Client: Which surface of the target, a bacterial Holliday junction resolvase, does this antibody Fv cover?

The target sequence is: MIRLTIPGEPVAKGRPRVLKTGTTYTPKKTKNYETLVKEIYVLQHNEPPMEGELFLELKAYFSIPKSAPKKKQAAMIREEIRPTKKPDIDNLVKTVTDALNTLAYRDDSQIVEARVGKYYSEQPRVEIIIQSIEKGEAI

The starting antibody is: VH: QVQLVQSGAEVKKPGASVKVSCKASGYTFLKYAMEWVRQAPRQGLEWMGEIIPVINFTRLNQKFKDRVTMTRDTSTSTVYMELSSLRSEDTAVYYCARLDNRLGFDYWGQGTLVTVSS VL: DIVMTQTPLSLSVTPGQPASISCRSSQSLSEYSDASTVYWYLHKPGQPPQLLIYEVSKRASGVPDRFSGSGSGTDFTLKISRVEAEDVGVYYCMQFYEFPITFGGGTKVEIK

In silico complex, binder last:
Amino acid sequence: MIRLTIPGEPVAKGRPRVLKTGTTYTPKKTKNYETLVKEIYVLQHNEPPMEGELFLELKAYFSIPKSAPKKKQAAMIREEIRPTKKPDIDNLVKTVTDALNTLAYRDDSQIVEARVGKYYSEQPRVEIIIQSIEKGEAI
Amino acid sequence: QVQLVQSGAEVKKPGASVKVSCKASGYTFLKYAMEWVRQAPRQGLEWMGEIIPVINFTRLNQKFKDRVTMTRDTSTSTVYMELSSLRSEDTAVYYCARLDNRLGFDYWGQGTLVTVSS
Amino acid sequence: DIVMTQTPLSLSVTPGQPASISCRSSQSLSEYSDASTVYWYLHKPGQPPQLLIYEVSKRASGVPDRFSGSGSGTDFTLKISRVEAEDVGVYYCMQFYEFPITFGGGTKVEIK
């Protein structure tokens, strides 16, 4: 199983929005989000690529708008109100799965099932879990 | 050889804060998250939260969210857990543990006894 | 939060006899895999907890083959085929299926 956390506001394409406070990792000004995902992965992982059929879970956590009423902010924290803004789920998935080709797995075609969600959080980020799908006994 | 060495035992009064250190050696510090687990007297193990040192990201058990701060110093390969507004029920042994993505909590510190008494 | 319920709370075992410890989760841990996110630890007196079993059934390095794990869904088991004096301590199951990470209440194993 691979667990990966990408800090900062979710972005599918274009420049990452990662704040530099307290990190040893400094994103290049011209890097796209795909490159950020790759670099954070290799900083935390050195496992061989996963083989076989894979399950992907991706949760995108967007920053809570400070301009929203406090009742609405509390509902966002409780996941009762969810974001309907860009990036779109499909673009996020594509960027993350392309980034992890030849790293977490050989090819994202190995991903046979995915669960994806967009949420608000006080800690904007993207969380990724990749698991092997274990089949029942075959005799 | 992987080793996690924690700071010594502490005695605190209710309402104070305690900061426990965990110094890592024998592995690439930035490659692994660090977990904090405590055990109160005659109680089981309780997960407090984690820190991912390379990106300085913390995930906290909501039970402790407002009272726990986790930090790290990459130059000394050390993580810190600070628990504020101490209560008598916070008397426990506090452990750091390394998270391996496959093995789980594979190496643990020796534990730090924190006693909260008036 | 996922509750991990361990039984029994304590075991008193004659050396050389088998022991079995049960761990039940409040929800299924096998939605996408039959076994992936259950771990077993031994907490011996005067030592930190020690990993025994990862991913339900896989022995950690240096763990004797008399220890075995099994289970799926909500039911998980640690077995010791022949209990030895060095096996004394408190055994904990742990789930890493979702946050917060939670442990079972523990099972104390003693030699009688």

Consultant: It covers a set of strands and a neighbouring helix. Heavy-chain CDR-H2 lies over target T5, P7, I40, L43 and Q44 and reaches Q123, R125 and E127. The light chain meets target R3, F55 and E113. Every structure and outcome here is computed, with no binding measurements involved. Numbering is sequential along each chain, and the parent sequence means the best design so far.

Client: Take heavy-chain K to D at position 31 and I to Q at position 55, with light-chain Y to H at position 32. Does this candidate improve complementarity?

Consultant: No, predicted binding worsens greatly. In the parent sequence, heavy-chain K31 contacts target Q44 and H45, heavy-chain I55 rests on target T5, P7 and I40, and light-chain Y32 lies against target F55 and E113. The candidate has no reliable placement, and no single mutation can be blamed.

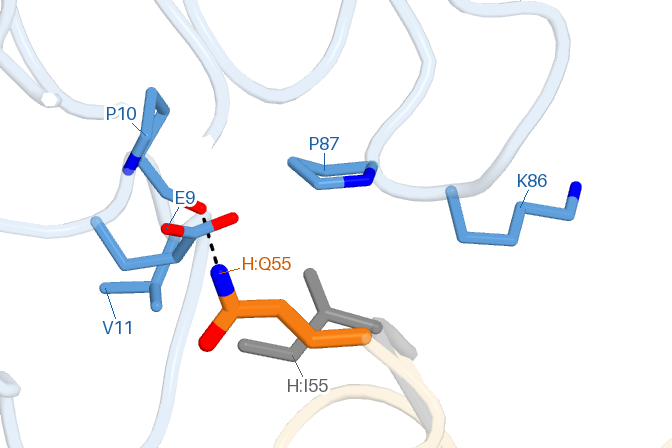
Heavy-chain I to Q at position 55, old binder overlaid on the new pose, with the old side chain gray, the new orange, and target E9, P10 and K86 blue. These views use one predicted model apiece and draw its polar contacts as dashes; the text counts only contacts that most of the models share.

Client: What would you expect from light-chain A to L at position 35?

Consultant: Expect roughly unchanged binding. Neither side chain keeps a steady contact with the target, so the extra bulk apparently adds little here. The parent sequence stays.

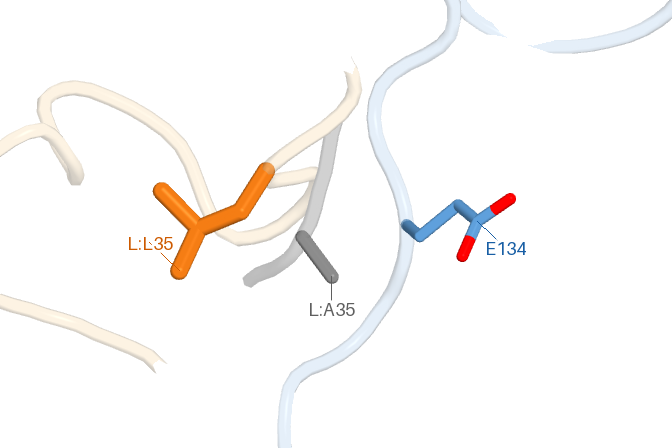
Light-chain A to L at position 35, with target E134.

Client: Estimate the effect of heavy-chain K to L at position 31, V to D at position 54 and R to Y at position 59.

Consultant: They are predicted to impair binding severely. Heavy-chain K31 and V54 originally meet the target helix, and heavy-chain R59 forms a salt bridge with target E127. Placing a charge against hydrophobic target L43 could be costly, but the new pose is too uncertain to tell.

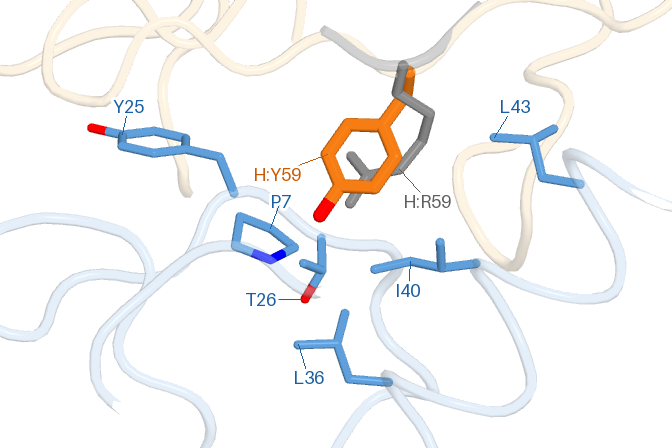
Heavy-chain R to Y at position 59, old binder overlaid on the new pose, with target P7, Y25 and I40.

Client: Does heavy-chain N to L at position 56 leave binding unchanged?

Consultant: No, predicted binding goes down. The asparagine only grazes target T21 and G22, and the leucine version cannot be placed with confidence. Such faint contacts do not explain the loss.

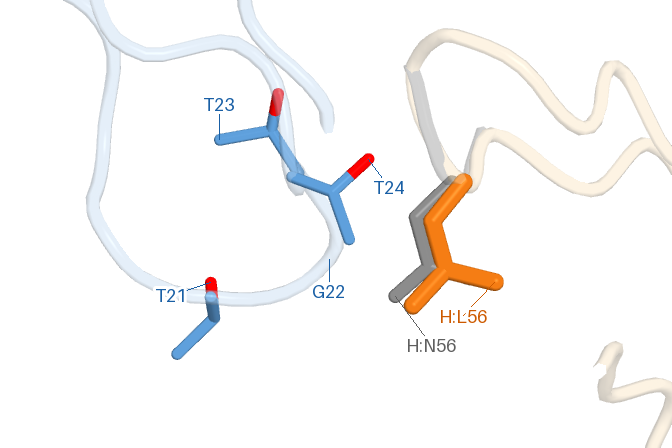
Heavy-chain N to L at position 56, with target T21 through T24.

Client: Would binding suffer with heavy-chain N to D at position 56 and N to T at position 101, plus light-chain A to F at position 35?

Consultant: Yes, it is predicted to suffer badly. Of the original residues, only heavy-chain N101 has a definite interaction, a hydrogen bond to target H45. Disturbing it may matter, but no dependable pose emerges and the mutations cannot be separated.

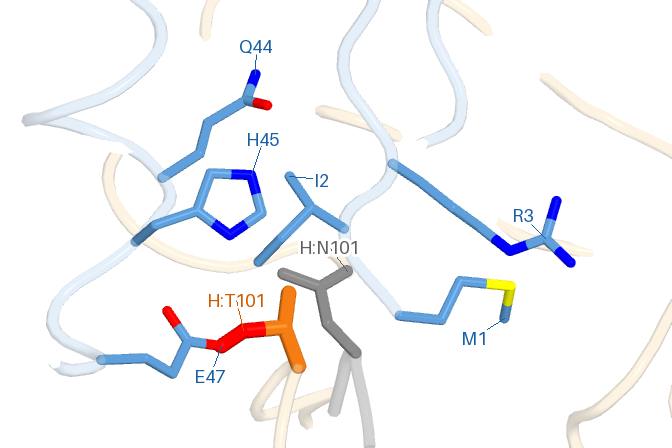
Heavy-chain N to T at position 101, with target R3, Q44 and H45.

Client: Where does heavy-chain I to V at position 55 stand relative to the parent sequence?

Consultant: Far behind in predicted binding. Isoleucine fits against target T5, P7 and I40, whereas valine, just one carbon smaller, leaves the pose unresolved. Both are hydrophobic and branched, which suggests this patch needs isoleucine's reach as well as its chemistry.

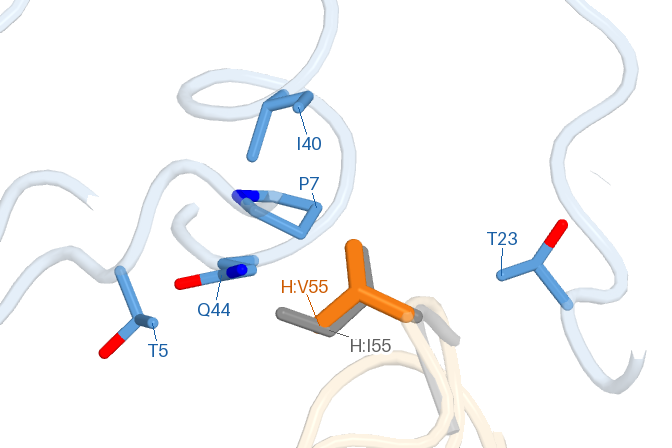
Heavy-chain I to V at position 55, with target T5, P7 and I40.

Client: Does heavy-chain F to H at position 57 improve the fit?

Consultant: No, modelled binding worsens sharply. Phenylalanine lies against target T5, Q123 and R125, polar residues whose carbon atoms can still support a nonpolar ring. Histidine gives no trustworthy pose, perhaps because its smaller, more polar ring covers them poorly.

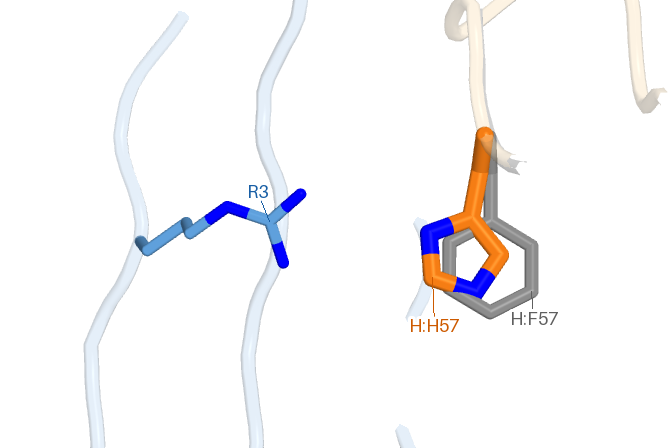
Heavy-chain F to H at position 57, old binder overlaid on the new pose, with target R3.

Client: What should I expect from heavy-chain N to S at position 101, with light-chain F to E at position 96 and F to Y at position 99?

Consultant: Expect much weaker binding. In the parent sequence, light-chain F96 presses against target R3 and hydrogen-bonds to it through its own backbone, while light-chain F99 brushes it. That packing and the bond from heavy-chain N101 to target H45 are both at risk, but the uncertain pose leaves the cause open.

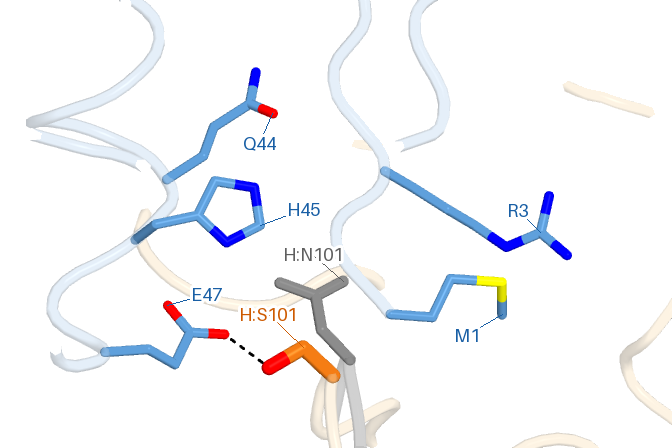
Heavy-chain N to S at position 101, with target R3, Q44 and H45.

Client: How do you rate heavy-chain T to S at position 58 and R to Y at position 59, with light-chain S to A at position 33?

Consultant: They likely impair binding, by the predictions. Heavy-chain S58 keeps the backbone hydrogen bond to target Q123, and light-chain position 33 remains marginal. Heavy-chain Y59 hydrogen-bonds to target T5 and E127 and removes a positive charge beside target R125, but gives up the salt bridge to E127. That trade may be unfavourable, though it is not tested alone.

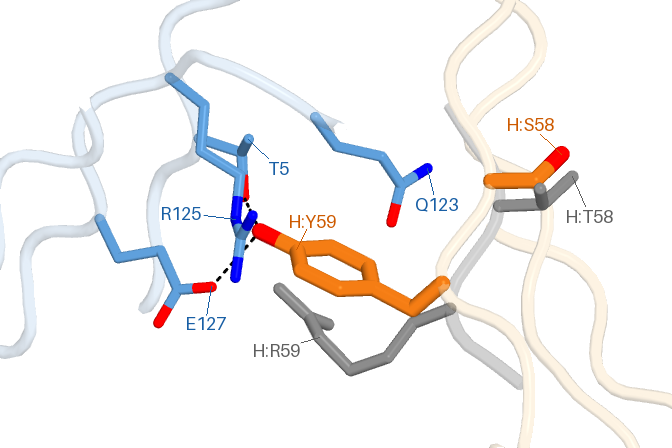
Heavy-chain R to Y at position 59 and T to S at position 58, with target T5, Q123, R125 and E127.

Client: Is binding unchanged by heavy-chain L to F at position 30 and N to D at position 101, plus light-chain S to N at position 36?

Consultant: No, computed binding drops. Heavy-chain F30 loses leucine's glancing contact with target T24 and L43. Heavy-chain D101 hydrogen-bonds to the backbone of target R3 in place of the bond to H45, and light-chain N36 settles on target M1, where serine skimmed Q131. These exchanges reveal no clear culprit, and the starting design remains the parent sequence.

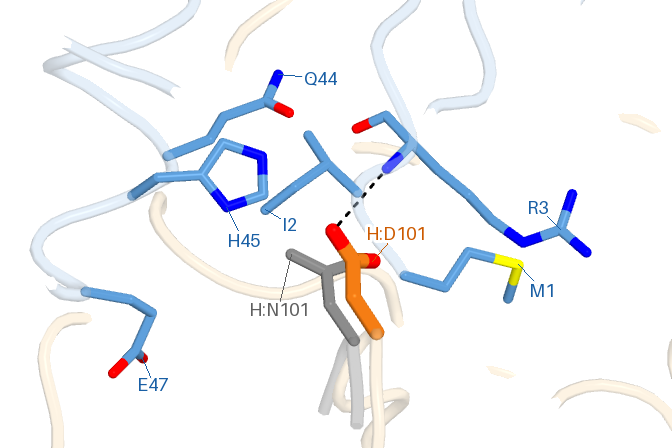
Heavy-chain N to D at position 101, with target I2, R3 and H45.

Client: Would binding suffer with heavy-chain N to D at position 101, plus light-chain D to F at position 34 and A to L at position 35?

Consultant: No, it is predicted to improve, and all three mutations enter the parent sequence. Heavy-chain D101 exchanges target H45 for contact with I2 and R3, including R3's backbone. Light-chain D34 only skimmed target E134 through G136, whereas F34 nestles against target F55, E113 and I133, its backbone bonding to Q131. Light-chain L35 now brushes target Q131.

The pose also shifts, bringing heavy-chain I55 onto target Y25 and light-chain K58 into a salt bridge with target E134, although light-chain E55 approaches that same negative charge. Replacing an aspartate near acidic target residues plausibly helps, but no candidate isolates that mutation.

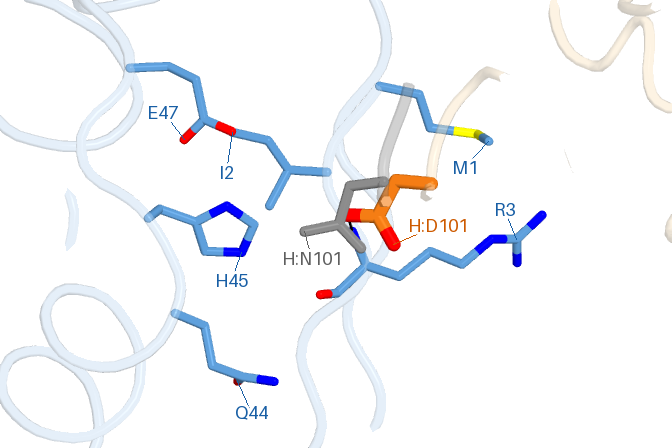
Heavy-chain N to D at position 101, with target I2, R3 and H45.

Client: Where does a candidate stand with heavy-chain I to T at position 55 and T to H at position 58, plus light-chain Y to E at position 32?

Consultant: Far behind the new parent sequence in predicted binding, with no convincing pose. Threonine shortens heavy-chain position 55 and makes it polar beside target P7, Y25 and I40. Glutamate removes the light-chain ring lying on target F55 and R115. The earlier valine result makes the threonine a suspect, without clearing the others.

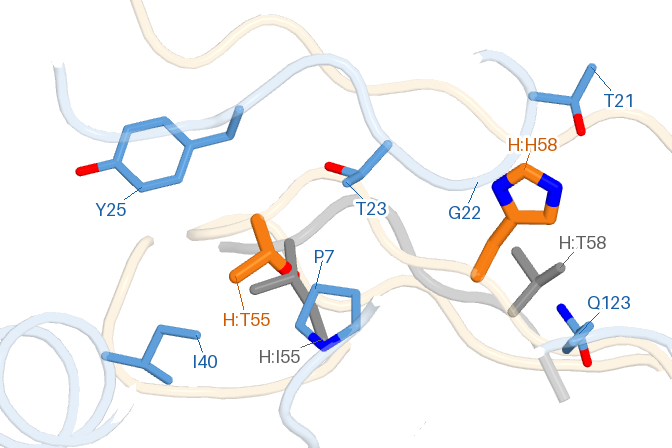
Heavy-chain I to T at position 55 and T to H at position 58, with target P7, Y25, I40 and Q123.

Client: Does complementarity improve with heavy-chain V to I at position 54 and T to L at position 58, plus light-chain T to R at position 37?

Consultant: No, predicted binding worsens. Heavy-chain I54 adds target Y25, and heavy-chain L58 keeps the backbone bond to target Q123. Light-chain R37 engages target M1 and Q131, where threonine made little contact. However, light-chain Y32 trades packing on target R115 for a hydrogen bond to E113, which light-chain F34 no longer touches. That rearrangement may outweigh the gains.

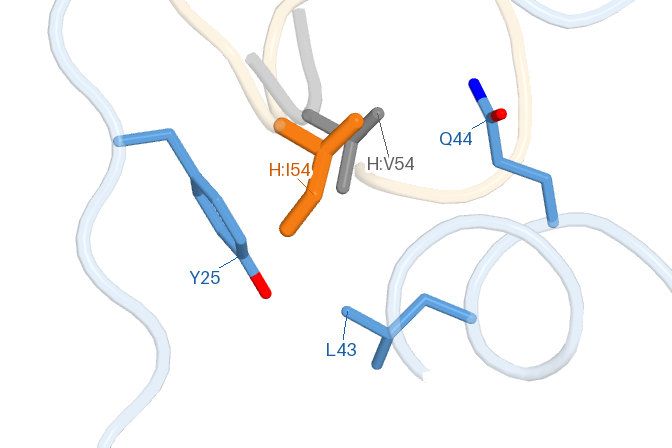
Heavy-chain V to I at position 54, with target Y25, L43 and Q44.

Client: What is your estimate for heavy-chain I to T at position 52, N to L at position 56 and F to Y at position 57?

Consultant: A severe loss of predicted binding. Heavy-chain I52 and F57 both rest on target T5 in the parent sequence, so adding hydroxyl groups may disturb nonpolar packing. The leucine is also unfavourable alone in the starting design. Without a settled pose, their shares are unclear.

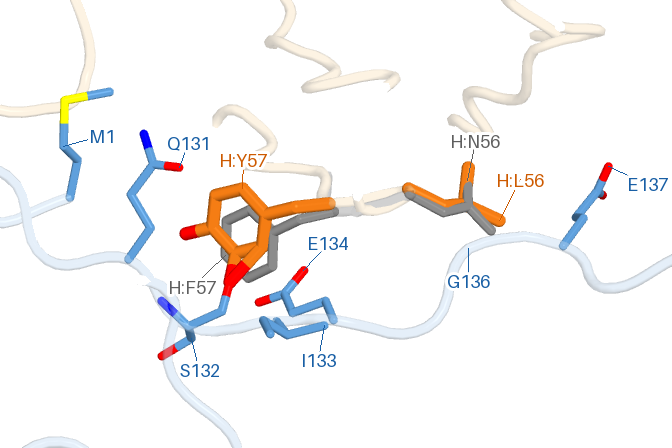
Heavy-chain F to Y at position 57 and N to L at position 56, old binder overlaid on the new pose, with target M1, Q131 and E134.

Client: Does light-chain F to K at position 34 leave binding unchanged?

Consultant: No, predicted binding goes up greatly, and the mutation is kept. Lysine gives up phenylalanine's contacts with target E113, Q131 and I133, but still lies against target F55 and adds a salt bridge to E57. Light-chain S33 now also meets target F55 and hydrogen-bonds to E113. Lysine probably suits this site because its carbon chain can pack while its charged tip complements the acidic surroundings, a combination neither aspartate nor phenylalanine offers.

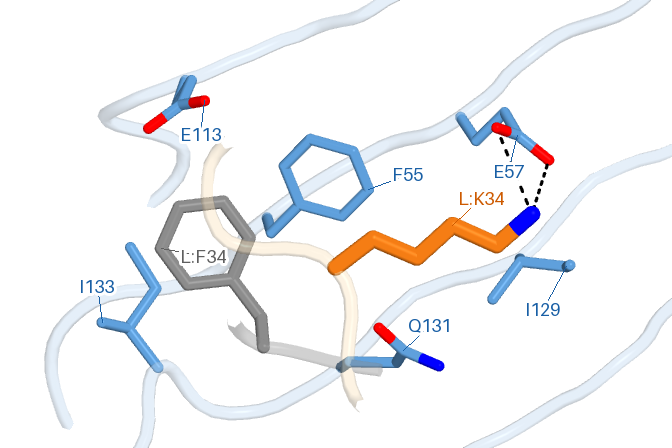
Light-chain F to K at position 34, with target F55, E57 and E113.

Client: Which design comes out best overall?

Consultant: The one with heavy-chain D101 and light-chain K34 and L35, which is predicted to bind far better than the start and has a confidently modelled interface.

Its sequence is: VH: QVQLVQSGAEVKKPGASVKVSCKASGYTFLKYAMEWVRQAPRQGLEWMGEIIPVINFTRLNQKFKDRVTMTRDTSTSTVYMELSSLRSEDTAVYYCARLDDRLGFDYWGQGTLVTVSS VL: DIVMTQTPLSLSVTPGQPASISCRSSQSLSEYSKLSTVYWYLHKPGQPPQLLIYEVSKRASGVPDRFSGSGSGTDFTLKISRVEAEDVGVYYCMQFYEFPITFGGGTKVEIK

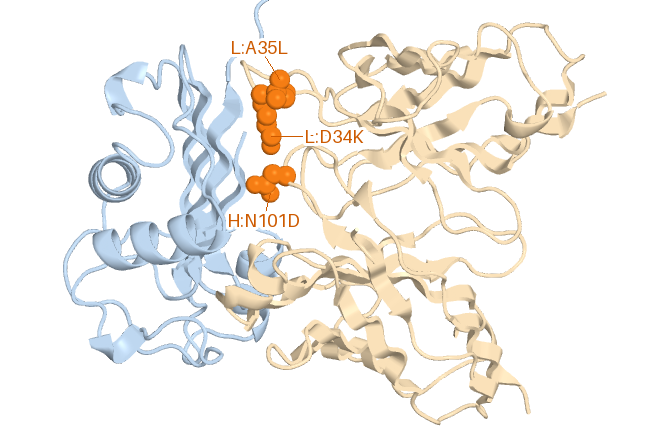
The whole final complex, target pale blue and binder pale orange, with side chains that differ from the start as orange spheres.

Client: So what does this target want from a binder?

Consultant: The predictions favor nonpolar packing from CDR-H2, most clearly heavy-chain I55 on target T5, P7, Y25 and I40, and heavy-chain F57 on target T5, Q123 and R125. They also favor a long, positive side chain at light-chain position 34, with lysine reaching across target F55 to E57.

Other contacts appear useful but are not tested singly: heavy-chain V54 on the target helix, heavy-chain R59 paired with target E127, light-chain Y32 on target F55, and heavy-chain D101 with light-chain F96 at target R3.

The predictions argue against shortening heavy-chain I55, swapping heavy-chain F57 for a more polar ring, or putting leucine in place of heavy-chain N56, however slight its contacts look. They favor keeping CDR-H2 intact while matching CDR-L1 to the target's acidic patch.